An arginine on a strand of the target offers a binder two kinds of handle: a positively charged side chain and a backbone available for hydrogen bonds. The target is an ASCH domain-containing protein from Candidatus Magasanikbacteria, and the starting design is a 93-residue minibinder.

Target sequence: MEKTVMRMMRVKRQYFNAILAGTKPLEVRVGYSNIKGIKKGEHIRLECGRHYGIVEVADVRIYPTFAEMLAHEKAGQIVPDDSARALNILRSIYPKEKEDLGVYVFQFKVIKKATGN

Starting binder sequence: GESIREIAHKIIFENSDVEELEYMIEKLENAKTEKEYNNLLKFWIENGVLSKPLTEKQIKEIEKEFSTKEKLIELLKEVLKDKKEYDAKVKNQ

Here is the predicted structure of the unmutated complex.
Amino acid sequence: MEKTVMRMMRVKRQYFNAILAGTKPLEVRVGYSNIKGIKKGEHIRLECGRHYGIVEVADVRIYPTFAEMLAHEKAGQIVPDDSARALNILRSIYPKEKEDLGVYVFQFKVIKKATGN
Amino acid sequence: GESIREIAHKIIFENSDVEELEYMIEKLENAKTEKEYNNLLKFWIENGVLSKPLTEKQIKEIEKEFSTKEKLIELLKEVLKDKKEYDAKVKNQ
């Protein structure tokens, strides 16, 4: 019996707010095993502190590098407040050996916003 | 070089805010067992504020340094104090 345990992701406050406002529809992660398991159509609980939201994964796109990803994706949908520095920001979060795991882009559709206990 | 505690302080300061820090401290204070504590620490390392790409060695050092909830609460309170001072300074400019 597999229970419907909703996957959880913590997101830094500024990006959490942008995702739930709809101004950051693209979330970028590297290919850790838990990230590779995320499928189109899945609902994810996004968390920042006490607040959470539910998003649907409307699409999953995979690239070998951040630079190639940014050649195909709109940087303003990934880093809405600082799109010109998107590559530098991603590289400061993820060193090269993590980038080599693969670059995953999740397109989110906002389903719900709430405050948890 | 920097100690693992200094590294953790920088990561948490850079990636959290006052509301999240207060929530984390509340969760830790409500953890009644060692298992509940270990689950919270694991979540924050894997999916939370400490989820930057740490090496396996650094993760082991984090787990050793913060072997009890009291040790982690002490760090979070230090970061919280620094964050409140920073926010107050920015507000007054």
């Amino acid at each position: 019996m597999e229970k419907t345990v909703m996957r959880m992701m913590r997101v830094k406050r500024q990006y959490f707010n942008a995702i739930l406002a709809g101004t950051k529809p693209l979330e970028v992660r590297v290919g850790y095993s838990n990230i590779k398991g995320i499928k189109k159509g899945e609902h994810i609980r996004l968390e920042c502190g006490r607040h959470y939201g539910i998003v649907e994964v409307a699409d999953v796109r995979i690239y070998p590098t951040f630079a190639e990803m940014l050649a195909h994706e709109k940087a303003g949908q990934i880093v809405p407040d600082d799109s010109a520095r998107a590559l530098n920001i991603l590289r400061s979060i993820y060193p090269k050996e993590k980038e080599d795991l693969g670059v995953y882009v999740f397109q989110f559709k906002v389903i719900k916003k709430a405050t948890g206990n | 070089g920097e100690s693992i505690r200094e590294i953790a302080h920088k990561i948490i300061f850079e990636n959290s805010d006052v509301e999240e820090l207060e929530y984390m401290i509340e969760k830790l204070e409500n953890a009644k067992t060692e298992k509940e504590y270990n689950n919270l620490l694991k979540f924050w390392i894997e999916n939370g504020v400490l989820s930057k790409p740490l090496t396996e060695k650094q993760i082991k050092e984090i787990e050793k340094e913060f072997s009890t909830k009291e040790k982690l609460i002490e760090l979070l309170k230090e970061v919280l104090k620094d964050k409140k001072e920073y926010d107050a300074k920015v507000k007054n400019q």

Nothing here has been measured at the bench: the structures and all changes in binding are computed predictions.

That arginine, target R10, forms a salt bridge with binder E20, lies against binder V49 and hydrogen-bonds with the backbones of binder N15 and N47. Target R13 pairs with binder D17 and E19, while the target loop carrying G49 and R50 meets binder E19, E20, Y23 and E26. Elsewhere, binder F43 rests on target M8, and binder P53 on target I93, Y94 and P95.

Each variant makes a substitution in the parent, meaning the best binder so far, beginning with the starting design.

## Variant 1: Y23T

Problem: Y23T replaces a tyrosine in binder helix 2 with a small, branched threonine. How does predicted binding change?

Solution: It is far weaker. The tyrosine lies against target G49 and R50, whereas the threonine variant cannot be placed reliably on the target. Glycine leaves the backbone exposed to a flat ring, and threonine is probably too short to cover that surface.

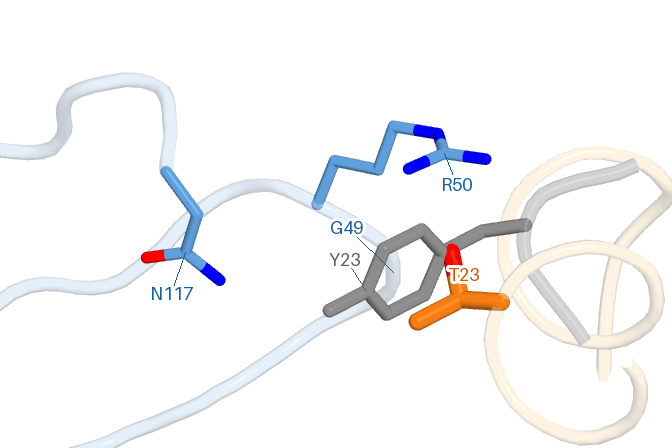
Y23T near target G49, R50 and N117, with the old side chain in gray, the new one in orange and target residues in blue. These views use one predicted model apiece and draw its polar contacts as dashes; a bond that most other predictions lack is treated as absent in the text.

## Variant 2: E20R

Problem: What follows when E20R reverses a charge in binder helix 2?

Solution: The modelled interaction gets much weaker. The glutamate pairs with target R10 and sits against target G49; with arginine, no dependable bound arrangement emerges. A likely reason is that attraction to R10 becomes repulsion.

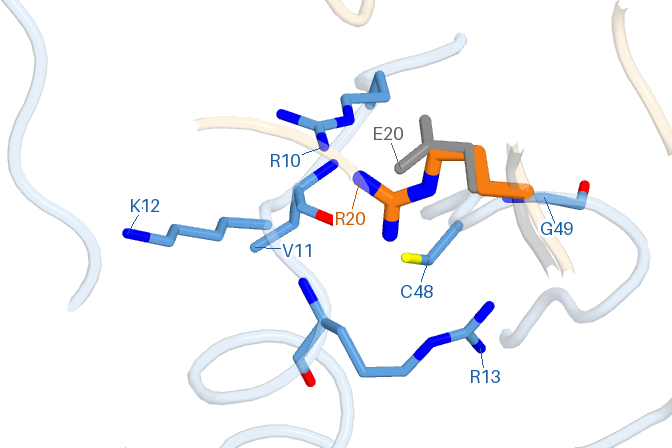
E20R laid onto the parent's pose, near target R10, R13 and G49.

## Variant 3: E26T

Problem: Farther along binder helix 2, E26T introduces a shorter, neutral side chain. What is the effect?

Solution: Predicted binding is much weaker. The parent's glutamate forms a salt bridge with target R50, but how the variant would sit on the target is uncertain. Threonine may be unable to reach the arginine, and its branching also tends to suit helices poorly.

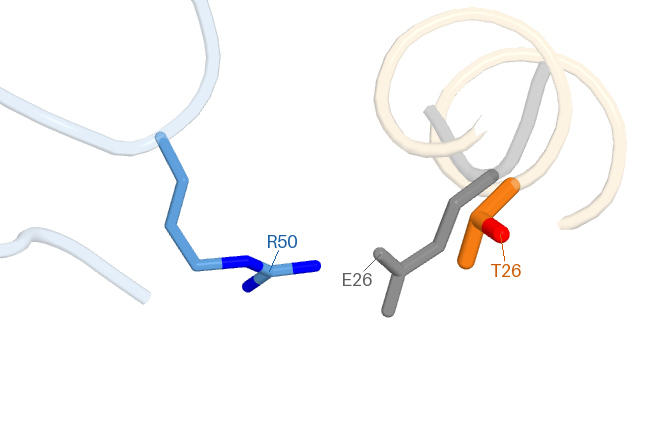
E26T superimposed on the parent's pose, beside target R50.

## Variant 4: E20Q

Problem: E20Q keeps the size of this helix 2 side chain and removes its charge. How does the binder fare?

Solution: The modelled interaction gets far weaker. No credible complex replaces the one in which glutamate meets target R10 and G49. Glutamine has nearly the same shape and can still form hydrogen bonds, so this result, together with E20R, suggests that the negative charge itself matters.

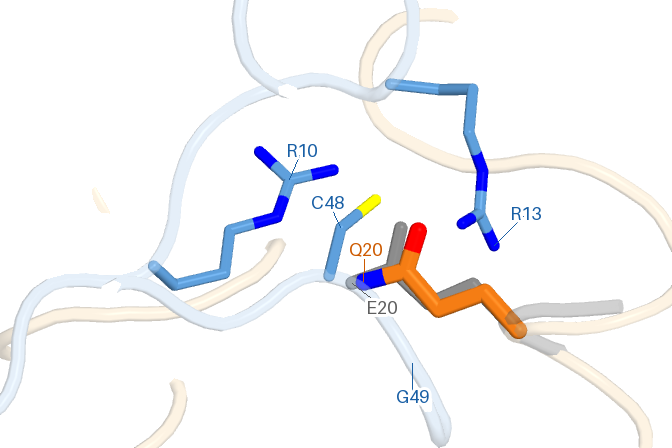
E20Q laid onto the parent's pose, with target R10, R13, C48 and G49.

## Variant 5: E19S

Problem: What does E19S, a small hydroxyl side chain early in binder helix 2, do?

Solution: It makes predicted binding much weaker. The glutamate links two parts of the target through a salt bridge to R13 and a hydrogen bond to the backbone of R50. The variant has no reliable placement, plausibly because serine lacks the charge and reach to make that link.

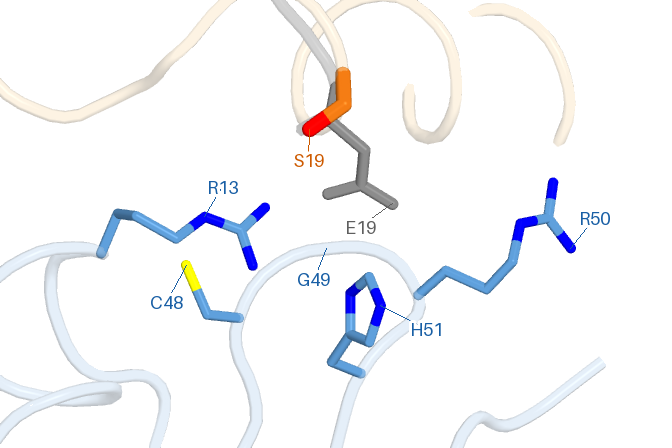
E19S overlaid on the parent's pose, near target R13, G49 and R50.

## Variant 6: V49L

Problem: V49L lengthens a hydrophobic side chain in the loop after binder helix 3. What happens?

Solution: Predicted binding is stronger, and this variant becomes the parent. Valine rests against target R10, while leucine only grazes it, so the local contact does not explain the gain. Binder F43, however, now also meets target M9. Leucine may help indirectly by changing how the neighbouring helix settles on the target strand.

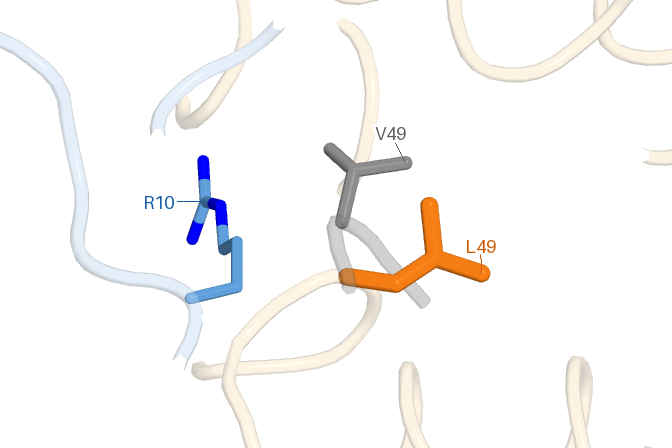
V49L beside target R10.

## Variant 7: E19R

Problem: With V49L in place, E19R puts a long, positive side chain in binder helix 2. How does the modelled interaction respond?

Solution: It gets much weaker. In this parent, the glutamate pairs with target R13, lies against target G49 and R50, and hydrogen-bonds to the R50 backbone. The variant yields no trustworthy complex. Arginine would be expected to repel R13, and it cannot stand in for a hydrogen-bond acceptor.

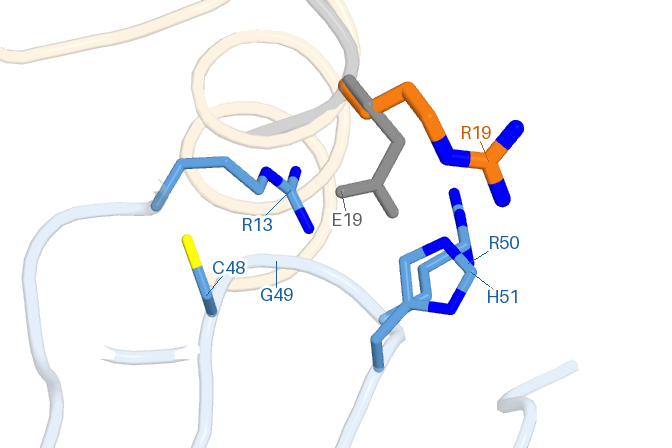
E19R laid onto the parent's pose, with target R13, R50 and H51.

## Variant 8: E19T

Problem: What about E19T, which is neutral and branched at the same binder position?

Solution: Predicted binding is again far weaker. The glutamate's contacts with target R13, G49 and R50 give way to an uncertain placement. Threonine's hydroxyl and methyl groups apparently cannot do the work of a carboxylate, in line with the serine result.

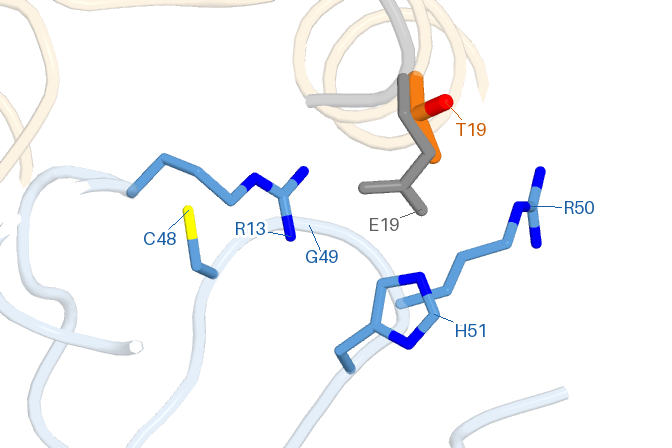
E19T superimposed on the parent's pose, near target R13, G49 and R50.

## Variant 9: K52S

Problem: K52S trades lysine for serine in the loop leading to binder helix 4. Which way does predicted binding move, if at all?

Solution: It is stronger, so K52S joins V49L in the parent. Lysine brushes target S92 and I93, and serine touches target I93, Y94 and K98 just as lightly. Nearby, target K98 gains a hydrogen bond to the backbone of binder L54 and loses its salt bridge with binder E56. Removing a positive charge near K98 may help, though these contacts do not settle the cause.

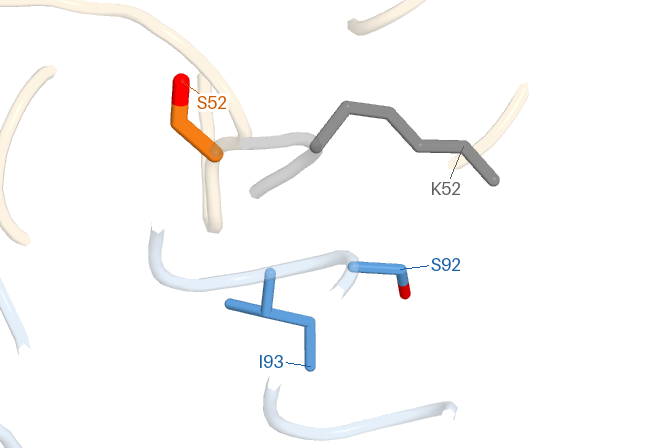
K52S beside target S92 and I93.

## Variant 10: P53G

Problem: In the same binder loop, P53G exchanges rigid proline for flexible glycine. What is the result?

Solution: The modelled interaction gets stronger, and the parent is now V49L+K52S+P53G. By this stage the proline only skims target S92, I93 and P95, whereas glycine makes a backbone-to-backbone hydrogen bond with I93. Glycine has the amide hydrogen that proline lacks and allows more backbone angles, either of which could enable that bond. Target K98 also regains its salt bridge with binder E56 and releases the backbone of binder L54.

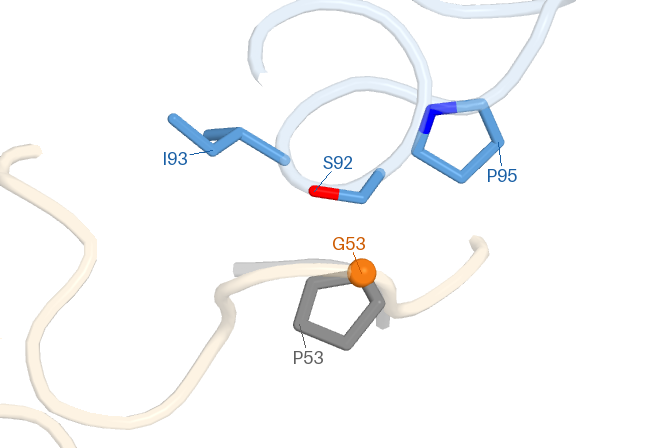
P53G near target S92, I93 and P95.

## Variant 11: E19A

Problem: E19A trims this helix 2 side chain to a methyl group. How does the variant compare with the new parent?

Solution: Its predicted binding is much weaker. Alanine cannot reproduce the glutamate's bonds to target R13 and the backbone of target R50, and no convincing bound structure appears. Since alanine favors helices, the missing interactions are a likelier cause than a disturbed helix.

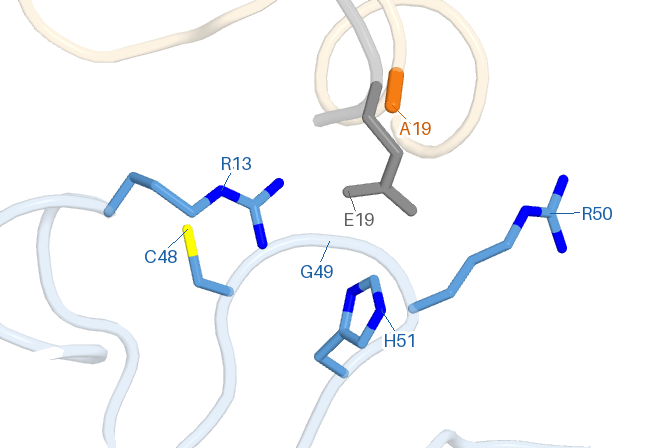
E19A overlaid on the parent's pose, with target R13, G49 and R50.

## Variant 12: E46Q

Problem: What comes of E46Q, which turns an acid into an amide in binder helix 3?

Solution: Predicted binding is essentially unchanged, and the parent keeps E46. Both side chains make only glancing contact with target R29 and N34, which suggests that this charge contributes little. A new hydrogen bond between binder E56 and target Y32 brings no evident benefit.

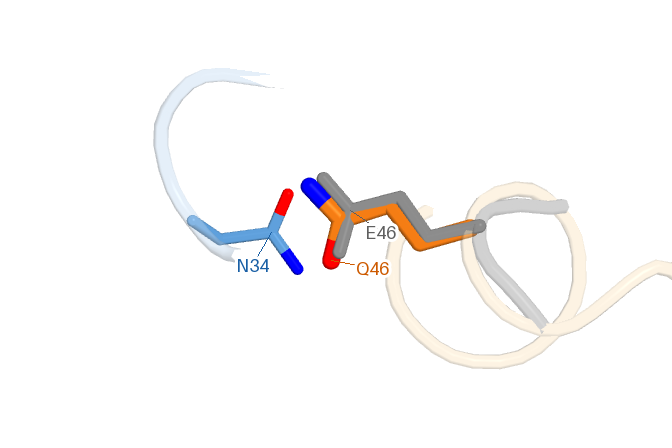
E46Q beside target N34.

## Variant 13: E19D

Problem: E19D shortens the acidic side chain in binder helix 2 by one carbon. What does that do?

Solution: The modelled interaction holds about steady, and the substitution is not carried forward. Aspartate loses the contact with target G49 but keeps the salt bridge to target R13, along with the packing against target R50 and the hydrogen bond to its backbone. Set beside serine, arginine, threonine and alanine, it points to the carboxylate as the essential feature, with some freedom in length.

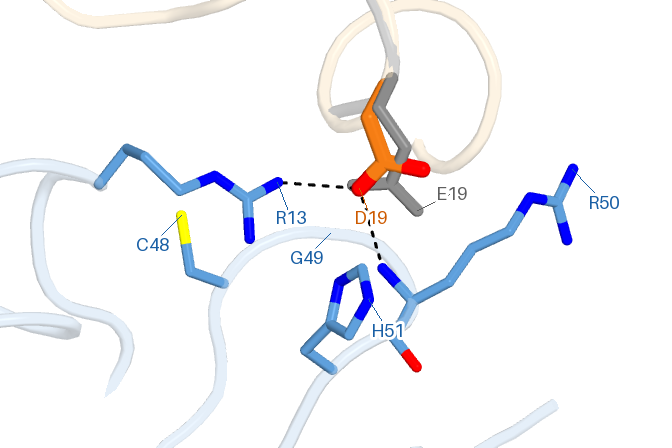
E19D near target R13, G49 and R50.

## Variant 14: L49S

Problem: L49S puts a small polar residue in the loop after binder helix 3. How is predicted binding affected?

Solution: It is far weaker, so leucine stays. In the current parent, leucine sits against target R10, which serine hardly reaches. Binder N47 also loses its packing against target M9 and R10 and its hydrogen bond to the R10 backbone. As with V49L, the effect extends to a neighbour, suggesting that hydrophobic bulk here holds helix 3 against the strand.

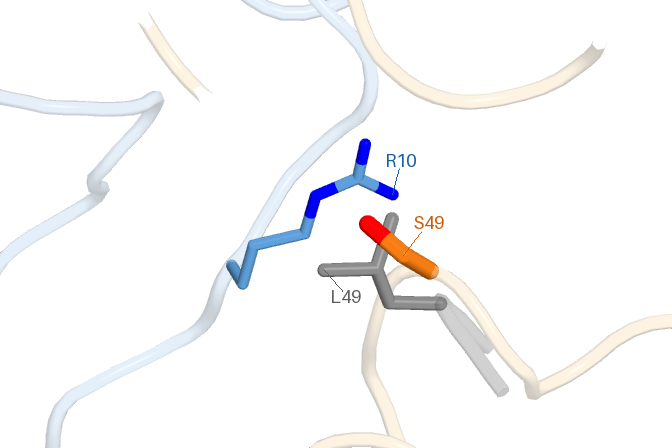
L49S beside target R10.

## Variant 15: E26K

Problem: What happens when E26K places a long, positive side chain in binder helix 2?

Solution: The modelled interaction gets much weaker. The glutamate that pairs with target R50 is gone, and the binder's position becomes uncertain. Lysine has ample reach, but its charge probably repels the arginine.

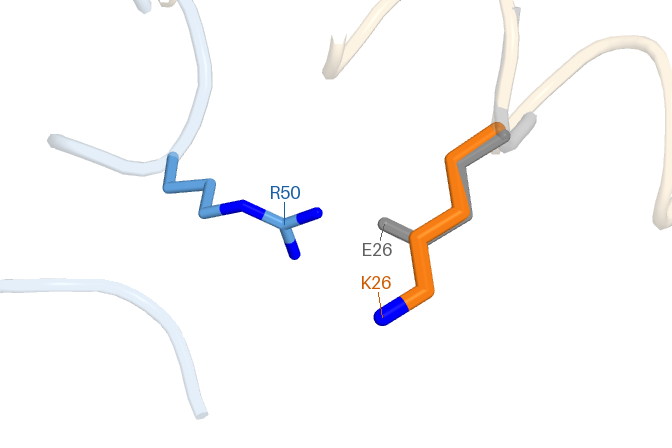
E26K laid onto the parent's pose, beside target R50.

## Variant 16: F43L

Problem: F43L swaps an aromatic side chain in binder helix 3 for an aliphatic one. How does it compare?

Solution: Predicted binding is far weaker. Phenylalanine spans target M8, M9 and R10, while leucine reaches only M8. Binder N47 also loses its contact with target M9 and its hydrogen bonds to target R29 and the R10 backbone. The ring seems both to cover the strand and to keep N47 in position, which hydrophobicity alone does not achieve.

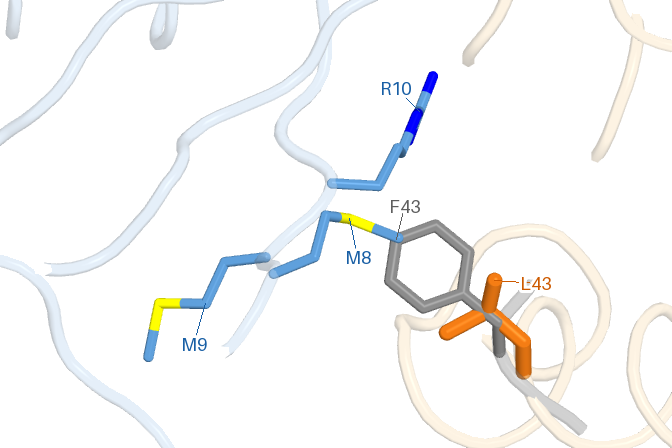
F43L with target M8, M9 and R10.

## Variant 17: N15M

Problem: In binder helix 1, N15M replaces a polar amide with a longer, nonpolar side chain. What is the outcome?

Solution: There is little change in predicted binding, and N15 remains in the parent. The hydrogen bond to target R10 uses the binder's backbone and survives the substitution. Methionine adds packing against target K12, which also gains a salt bridge with binder E14, but these extra contacts give no clear advantage.

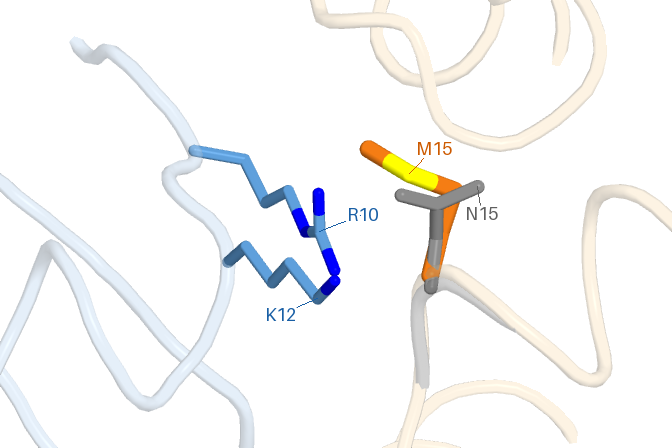
N15M near target R10 and K12.

## Variant 18: E26Q

Problem: E26Q neutralizes this helix 2 side chain while keeping its length. How does the binder respond?

Solution: The modelled interaction stays about the same, and the parent retains E26. The salt bridge with target R50 becomes a hydrogen bond. Taken with the threonine and lysine results, this suggests that the position needs an acceptor long enough to reach R50, with or without a negative charge. The same exchange is not tolerated at binder position 20, so each salt bridge has to be judged separately.

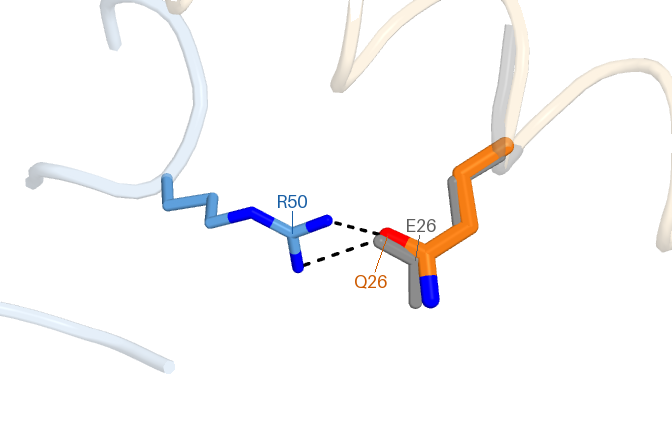
E26Q beside target R50.

## Variant 19: Y23R

Problem: Y23R replaces the ring in binder helix 2 with another large side chain, this one charged. What follows?

Solution: Predicted binding is much weaker. Where tyrosine covers target G49 and R50, the arginine variant finds no well-defined way to dock. Together with Y23T, this suggests that the flat aromatic surface matters, and a positive charge beside R50 may add a further penalty.

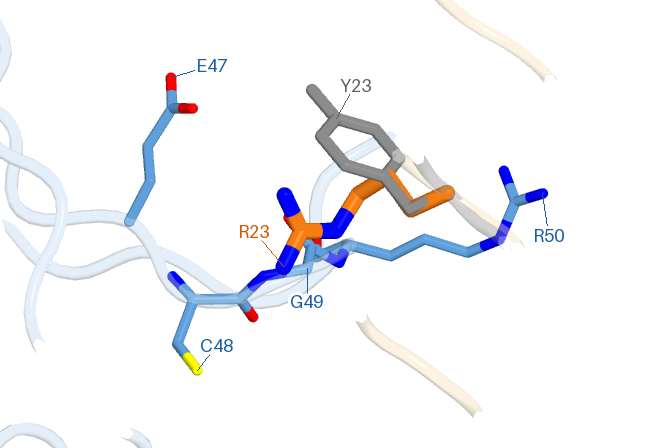
Y23R overlaid on the parent's pose, with target E47, C48, G49 and R50.

## What the target wants

The best design is V49L+K52S+P53G, whose predicted binding is far stronger than that of the starting design and whose interface is modelled with confidence.

Final binder sequence: GESIREIAHKIIFENSDVEELEYMIEKLENAKTEKEYNNLLKFWIENGLLSSGLTEKQIKEIEKEFSTKEKLIELLKEVLKDKKEYDAKVKNQ

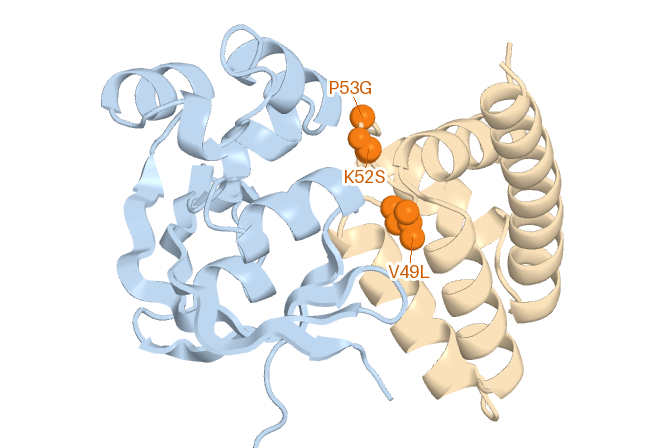
The whole final complex, with the target in pale blue, the binder in pale orange and the side chains changed by V49L+K52S+P53G as orange spheres.

The predictions favor an acidic face opposite the target's arginines. On the binder, that means glutamate or aspartate at position 19 for target R13, glutamate at 20 for target R10, and glutamate or glutamine at 26 for target R50. They also favor tyrosine at binder position 23 over target G49 and R50, and phenylalanine at 43 with leucine at 49 along the target strand, where both appear to support the hydrogen bonds of binder N47.

The predicted gains all come from the loop between binder helices 3 and 4, which does best with that leucine, serine at 52, and glycine at 53 bonding to the backbone of target I93. Binder positions 15 and 46 tolerate the substitutions tried. The predictions argue against positive charges at binder positions 19, 20, 23 and 26, neutral residues at 19 or 20, a short side chain at 26, a small polar one at 49, and the loss of the aromatic ring at 23 or 43.